Engineer: The target is a polymerase nucleotidyl transferase domain-containing protein from bacterium BMS3Abin04.

Target sequence: MVTRETRLIIKKYILELEKNGLEISKVFLFGSHAYGTPSKDSDIDLLIISPQFDSKDREKYSAILWMATETVDYLIEPIGVGENFFNSNEFSPLLDLVKAKGLEIAA

Starting minibinder: MSAEEERLARQRKEGLELLLNPKTGEEVKREFVEAAVTGDFQKTKEKLAEKYKDNEAMVHALHKALKATKSGMSPESALELAKAILMAN

Folding the sequences together gives this model.
């Protein structure tokens, strides 16, 4: 079960991203906080789904992901994925893992 | 402001001045390119930590930019991210 503290950090991160113009479709928590035994120093691995990552401006929005970790929590490790790619049949071991074992975070 | 906060602010200013130097900026960008081409991000992480070991704020910014490169950000944008991190605090 994801701790209350970790859920609050993730919600703060989502709010910071939205404040900076990110249009978030879905957020998944994966890695040790989702299905492992996290320590206090474990990365908070997040998959952020947004149509903005399907666009040619994706690097602008990737910079927003990384800058927000400076504001919210250095342990956050974000990966941005476009809606089209997320819904595609493209082979992606990461997406397969997140879809099977990840935890979707209610925005 | 605490003494630790003053030290970090000084380091951020110094690190930014280094990255704004075109020679330094190009050297760092080449390191990001090499990591992306070889796939050996750990080697680059250690190399940058040793080279800039006297400036913890610089190392922090470069390591985050390197993580962003590993996640697909271009070396050019990753260098700009490192500069932005040093400016923001």
């Amino acid at each position: 079960m994801v701790t209350r503290e970790t859920r609050l950090i993730i919600k703060k991160y989502i709010l910071e991203l939205e404040k900076n113009g990110l249009e978030i479709s879905k957020v998944f928590l994966f890695g040790s906080h989702a299905y492992g035994t996290p320590s206090k120093d474990s990365d908070i691995d997040l998959l952020i789904i947004s149509p903005q990552f399907d666009s040619k401006d994706r690097e602008k929005y990737s910079a927003i992901l990384w800058m927000a970790t400076e504001t919210v929590d250095y342990l956050i490790e974000p990966i941005g994925v476009g809606e089209n790619f997320f819904n595609s049949n493209e082979f992606s071991p990461l997406l397969d893992l997140v879809k099977a074992k990840g935890l979707e975070i209610a925005a | 402001m605490s003494a630790e906060e003053e030290r970090l602010a000084r380091q951020r200013k110094e690190g930014l001045e280094l990255l704004l130097n075109p020679k330094t900026g190009e050297e760092v960008k080449r390191e990001f390119v090499e990591a992306a081409v070889t796939g050996d991000f750990q080697k680059t992480k250690e190399k940058l930590a040793e080279k800039y070991k006297d400036n913890e704020a610089m190392v922090h910014a470069l390591h985050k930019a390197l993580k962003a490169t590993k996640s697909g950000m271009s070396p050019e944008s990753a260098l700009e991210l490192a500069k932005a991190i040093l400016m923001a605090n």

Analyst: Every structure and change in binding here is a prediction, not a measurement.

Engineer: The first trial mutates the binder's lysine 64 to glutamine and lysine 67 to isoleucine. What happens?

Analyst: It ranks far lower than the start, with no reliable pose. In the starting design, these helix 4 lysines lie against the target's Trp66 and form salt bridges, Lys64 with its Glu70 and Lys67 with its Glu77. Removing both positive charges probably explains the predicted loss.

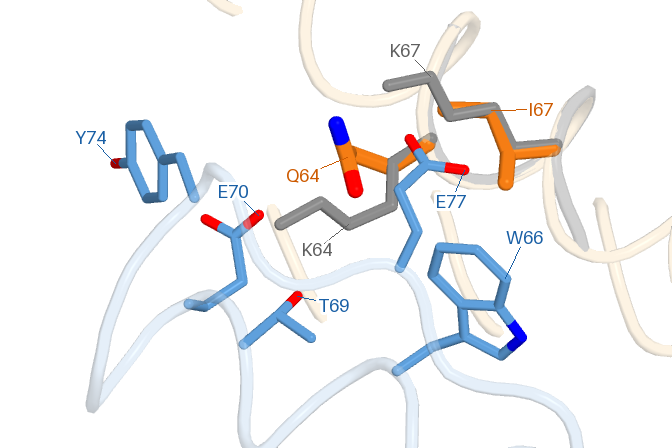
Lysine 64 to glutamine and lysine 67 to isoleucine, overlaid on the starting pose near target Trp66, Glu70 and Glu77, with old side chains gray, new ones orange and target residues blue. Each close-up shows one of several predicted models, with close polar atoms joined by dashes; only those that persist from model to model count as bonds in the text.

Engineer: What about histidine 60 to asparagine, with asparagine 89 to histidine?

Analyst: That comes out behind in the prediction. The binder's His60, on helix 4, hydrogen-bonds to target Glu70 and rests against target Tyr74. The shorter asparagine holds neither contact, and the new terminal histidine only grazes that glutamate.

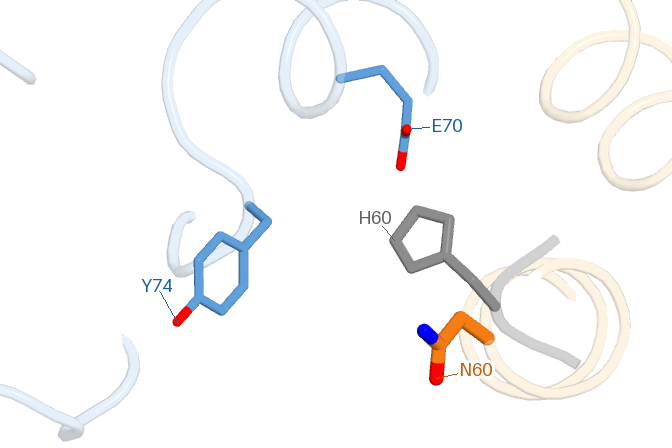
Histidine 60 to asparagine, beside target Glu70 and Tyr74.

Engineer: And lysine 64 to arginine, with leucine 81 to methionine?

Analyst: A large predicted loss. Arginine keeps the salt bridge and adds hydrogen bonds to the target's backbone at Tyr74 and Ile76. On helix 5, methionine meets the target's Trp66 and Met67, as leucine did. These contacts don't account for the drop.

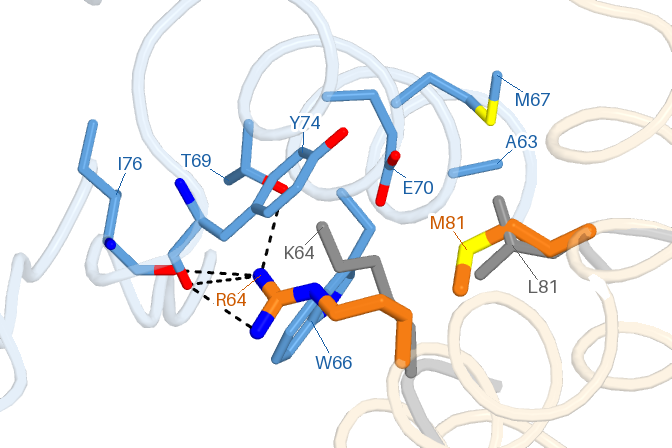
Lysine 64 to arginine and leucine 81 to methionine, near target Trp66, Met67, Glu70, Tyr74 and Ile76.

Engineer: How do lysine 67 to histidine and serine 74 to arginine fare?

Analyst: They rank much lower. Histidine trades the salt bridge with target Glu77 for a hydrogen bond, while arginine, in the loop between helices 4 and 5, gains a salt bridge with target Glu59. The charge at binder position 67 may matter more, but neither mutation is isolated.

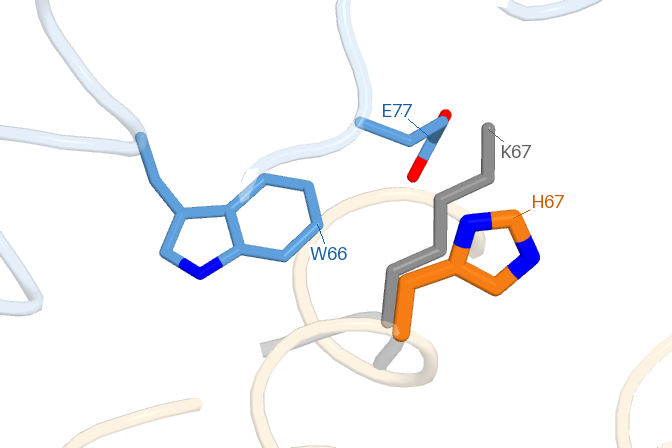
Lysine 67 to histidine, beside target Trp66 and Glu77.

Engineer: Next is histidine 60 to glutamine, with alanine 68 to phenylalanine.

Analyst: The prediction puts it far behind, without a dependable pose. The binder's Ala68 sits on helix 4 against target Trp66, where a phenyl ring may not fit. The histidine that contacted target Glu70 and Tyr74 is also gone.

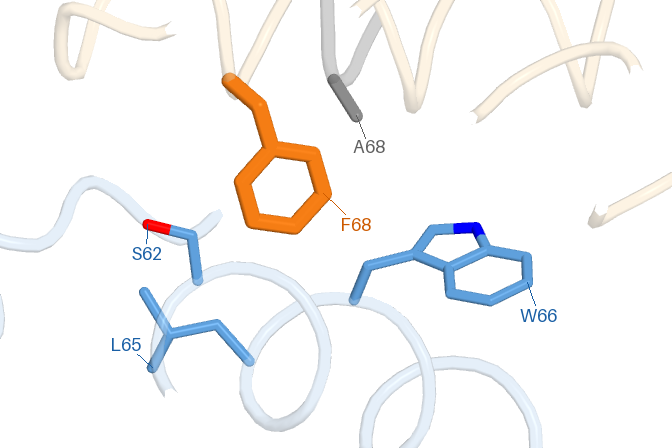
Alanine 68 to phenylalanine, near target Ser62, Leu65 and Trp66.

Engineer: What if lysine 64 to arginine comes with alanine 84 to methionine?

Analyst: It ranks about level, so the start remains the current lead. Arginine makes the same backbone bonds as before, methionine on helix 5 reaches target Ala63 as well as Met67, and binder Lys67 gains a salt bridge with target Asp43. The earlier arginine variant may therefore have suffered from methionine at 81, unless methionine at 84 offsets a cost here.

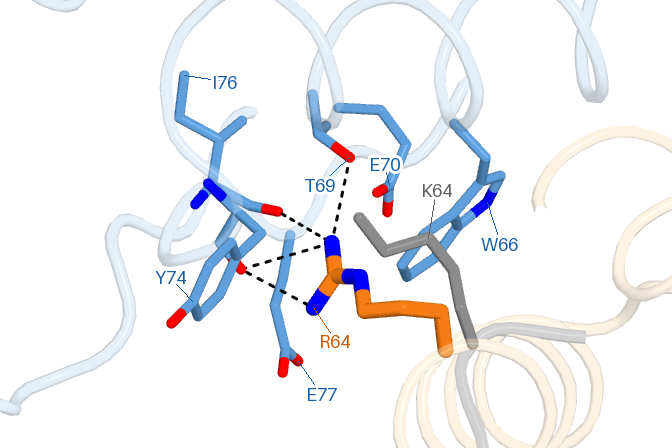
Lysine 64 to arginine, among target Trp66, Thr69, Glu70, Tyr74 and Ile76.

Engineer: Isoleucine 85 to tyrosine and alanine 88 to valine?

Analyst: The predicted loss is large, and the pose becomes uncertain. Binder Ile85, on helix 5, leans on target Glu70, and Ala88, just past the helix, brushes target Met67. Two larger side chains could crowd this edge.

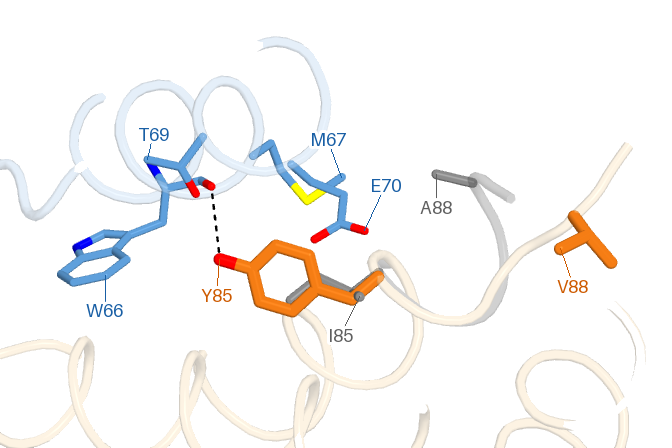
Isoleucine 85 to tyrosine and alanine 88 to valine, near target Met67 and Glu70.

Engineer: How about lysine 70 to arginine, with alanine 88 to lysine?

Analyst: This ranks higher and becomes the current lead. Binder Lys70, on helix 4, had no stable contact, whereas arginine forms a salt bridge with target Glu77. The new Lys88 lies along target Met67 and hydrogen-bonds to target Thr71. Extra positive charge plausibly suits this acidic face, though either mutation could be responsible.

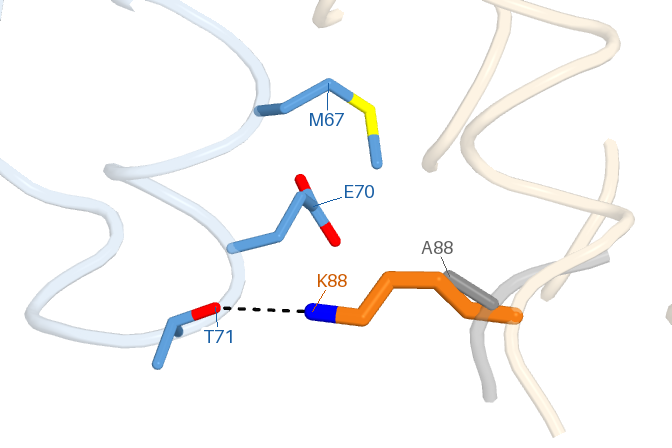
Alanine 88 to lysine, beside target Met67, Glu70 and Thr71.

Engineer: From there, what do alanine 68 to valine and arginine 70 to lysine do?

Analyst: They come out far behind in the prediction, with no trustworthy pose. The arginine that paired with target Glu77 is gone, but the start docked with lysine there. That casts suspicion on the branched valine beside target Trp66.

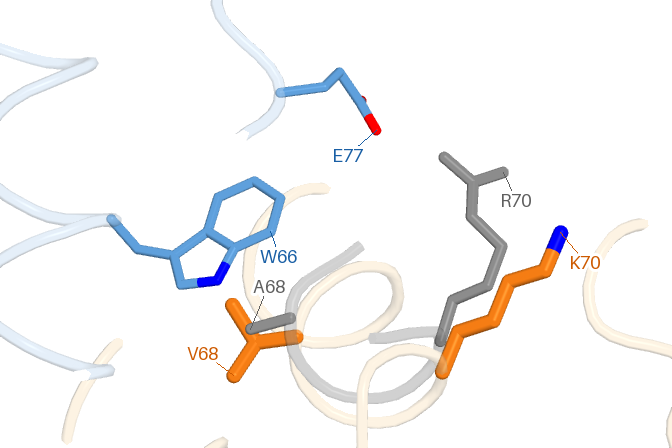
Alanine 68 to valine and arginine 70 to lysine, near target Trp66 and Glu77.

Engineer: And serine 77 to aspartate, with alanine 84 to valine?

Analyst: Much lower in rank, and again not reliably placed. Binder Ser77, on helix 5, hydrogen-bonds to target Glu59, which would probably repel an aspartate. Valine also changes the shape presented to target Met67.

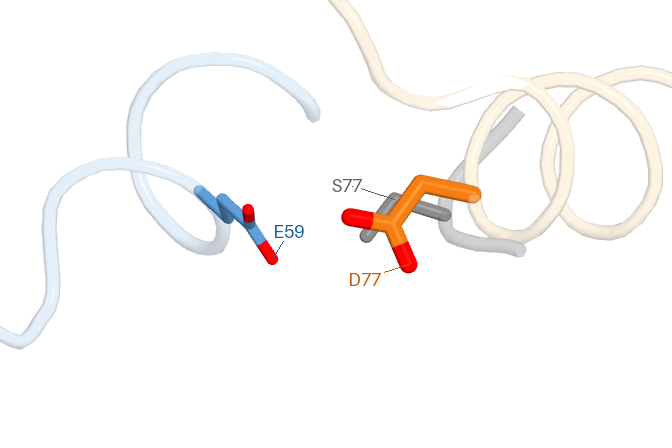
Serine 77 to aspartate, beside target Glu59.

Engineer: What comes of serine 71 to threonine and serine 74 to tyrosine?

Analyst: A predicted gain, so both mutations join the current lead. Tyrosine keeps the loop's backbone hydrogen bond to target Glu59 and replaces serine's other hydrogen bond with packing against that residue. Threonine, on helix 4, lightly touches target Ile79 in addition to Trp66 and Pro78. Closer packing may be the reason, but the credit can't be divided.

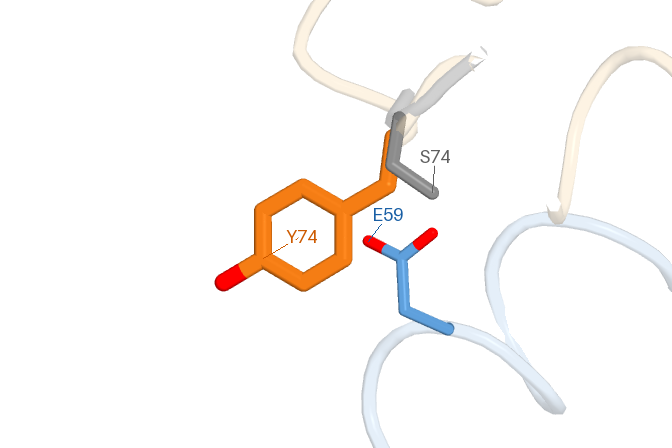
Serine 74 to tyrosine, beside target Glu59.

Engineer: Now alanine 68 to leucine, with leucine 81 to aspartate?

Analyst: That falls far behind in the prediction and finds no convincing pose. Binder Leu81 covered the target's nonpolar Trp66 and Met67, where burying a charge is likely costly. Leucine at 68 also adds bulk against the tryptophan.

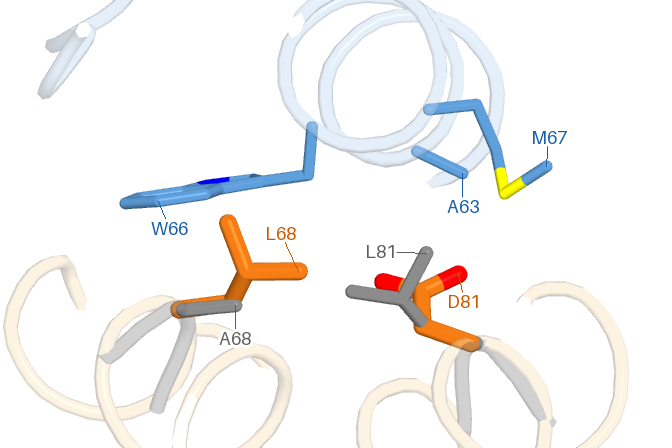
Alanine 68 to leucine and leucine 81 to aspartate, overlaid on the lead's pose near target Trp66 and Met67.

Engineer: Arginine 70 to proline and alanine 84 to serine?

Analyst: The pair ranks far lower, though the contacts say little about why. Binder Arg70 no longer has a steady partner in the current lead, proline has none either, and serine still meets target Met67. Proline may distort helix 4, and a hydroxyl may suit the nonpolar methionine poorly.

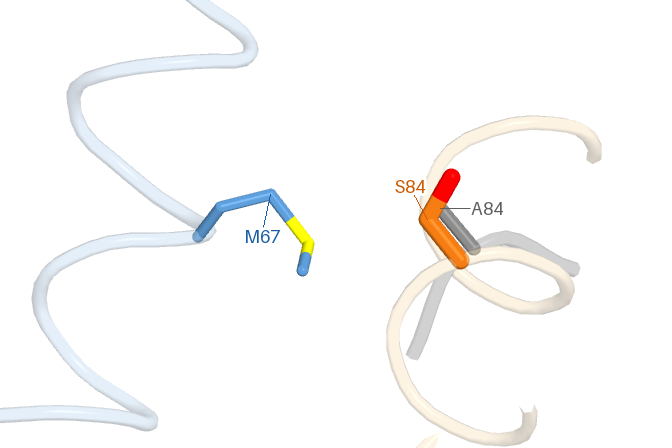
Alanine 84 to serine, beside target Met67.

Engineer: What about alanine 68 to isoleucine, with arginine 70 to asparagine?

Analyst: It is a large predicted loss, with the docking unresolved. Isoleucine may crowd target Trp66, while asparagine removes a positive charge near target Glu77 and is a weaker helix former.

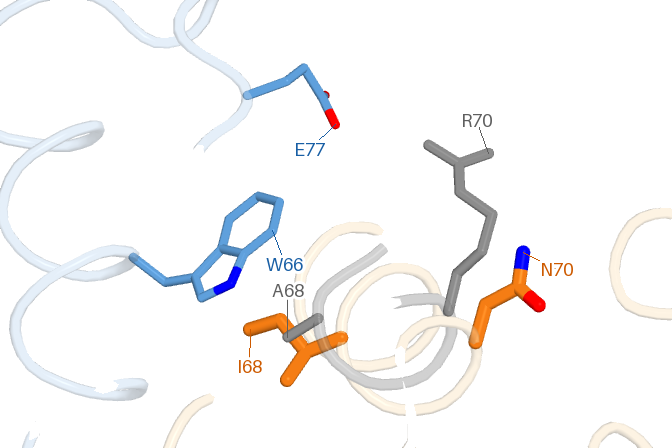
Alanine 68 to isoleucine and arginine 70 to asparagine, near target Trp66 and Glu77.

Engineer: How does methionine 73 to lysine do alongside serine 77 to alanine?

Analyst: It ranks much lower and has no credible pose. The binder's loop residue Met73 nestled against target Ser62 and Ala63, a spot that may disfavor a charge. Alanine also lacks the hydroxyl to bond with target Glu59.

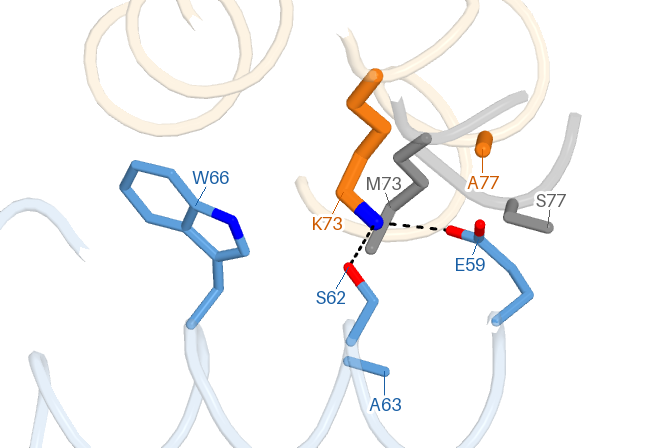
Methionine 73 to lysine and serine 77 to alanine, near target Glu59, Ser62 and Ala63.

Engineer: And alanine 68 to isoleucine, with alanine 84 to aspartate?

Analyst: The prediction leaves it far behind. Isoleucine does contact target Trp66, but binder Leu81 loses its hold on that ring, suggesting that the bulk displaces it. Binder Met73 picks up target Glu59, while aspartate puts a probably unfavorable charge against target Met67.

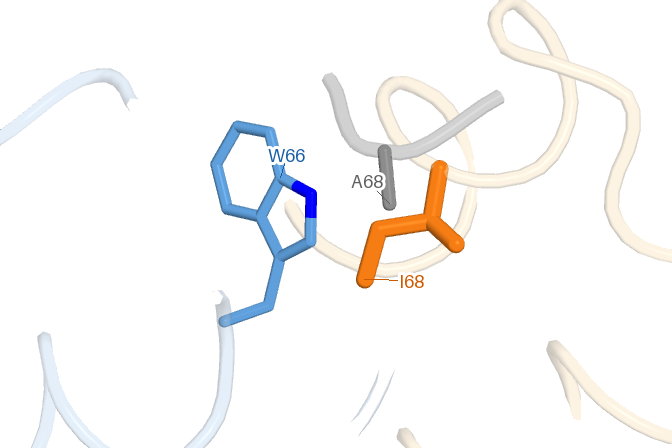
Alanine 68 to isoleucine, beside target Trp66.

Engineer: Lysine 67 to tyrosine, with alanine 68 to isoleucine?

Analyst: Together they bring a large predicted loss and an unreliable pose. Tyrosine cannot replace lysine's salt bridge with target Glu77, and both new side chains may compete for room around target Trp66.

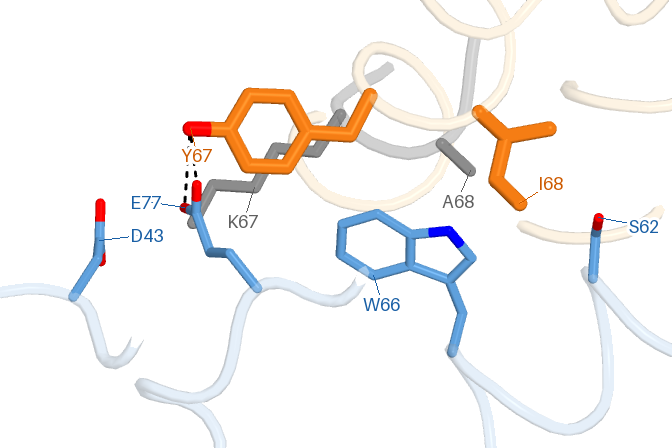
Lysine 67 to tyrosine and alanine 68 to isoleucine, near target Trp66 and Glu77.

Engineer: What happens with alanine 68 to tryptophan and threonine 71 to leucine?

Analyst: They rank far lower, with no settled pose. Both binder positions held small side chains next to target Trp66, so overcrowding is a plausible cause.

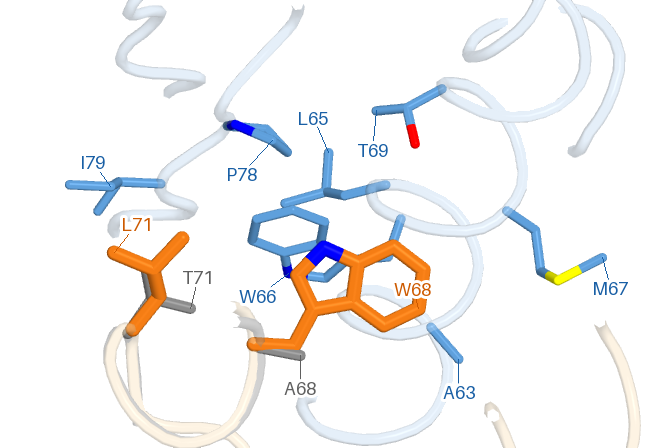
Alanine 68 to tryptophan and threonine 71 to leucine, overlaid on the lead's pose near target Trp66, Pro78 and Ile79.

Engineer: Which design is best overall?

Analyst: The one carrying lysine 70 to arginine, serine 71 to threonine, serine 74 to tyrosine and alanine 88 to lysine. It ranks higher than the start, and its interface is confidently predicted.

Final sequence: MSAEEERLARQRKEGLELLLNPKTGEEVKREFVEAAVTGDFQKTKEKLAEKYKDNEAMVHALHKALKATRTGMYPESALELAKAILMKN

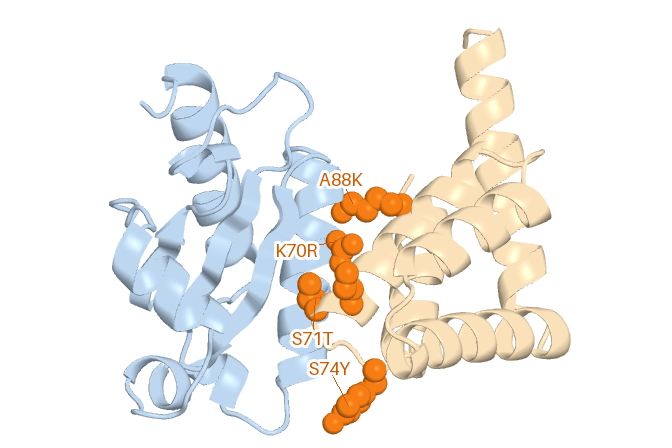
The whole final complex, with the target pale blue, the binder pale orange and side chains that differ from the start as orange spheres.

Engineer: So what does this target want from a binder?

Analyst: The predictions favor nonpolar cover for the target's Trp66 and Met67, from binder Ala68, Leu81 and Ala84, with Met73 against target Ser62 and Ala63. Around that patch, the target's glutamates need partners. Its Glu70 takes binder His60, a positive side chain at 64 and packing from Ile85. Its Glu77 takes binder Lys67, and its Glu59 takes binder Ser77 and the backbone and side chain of Tyr74. Binder Arg70, Thr71 and Lys88 came with predicted gains but are not among the final design's main contacts.

Because mutations came in pairs, the lessons for single positions are inferences. The most consistent is to keep binder position 68 small, since every variant enlarging it ranks far lower. The predictions also argue against removing the positive charges at binder positions 64 and 67, placing acids at 77, 81 or 84, or putting proline in helix 4.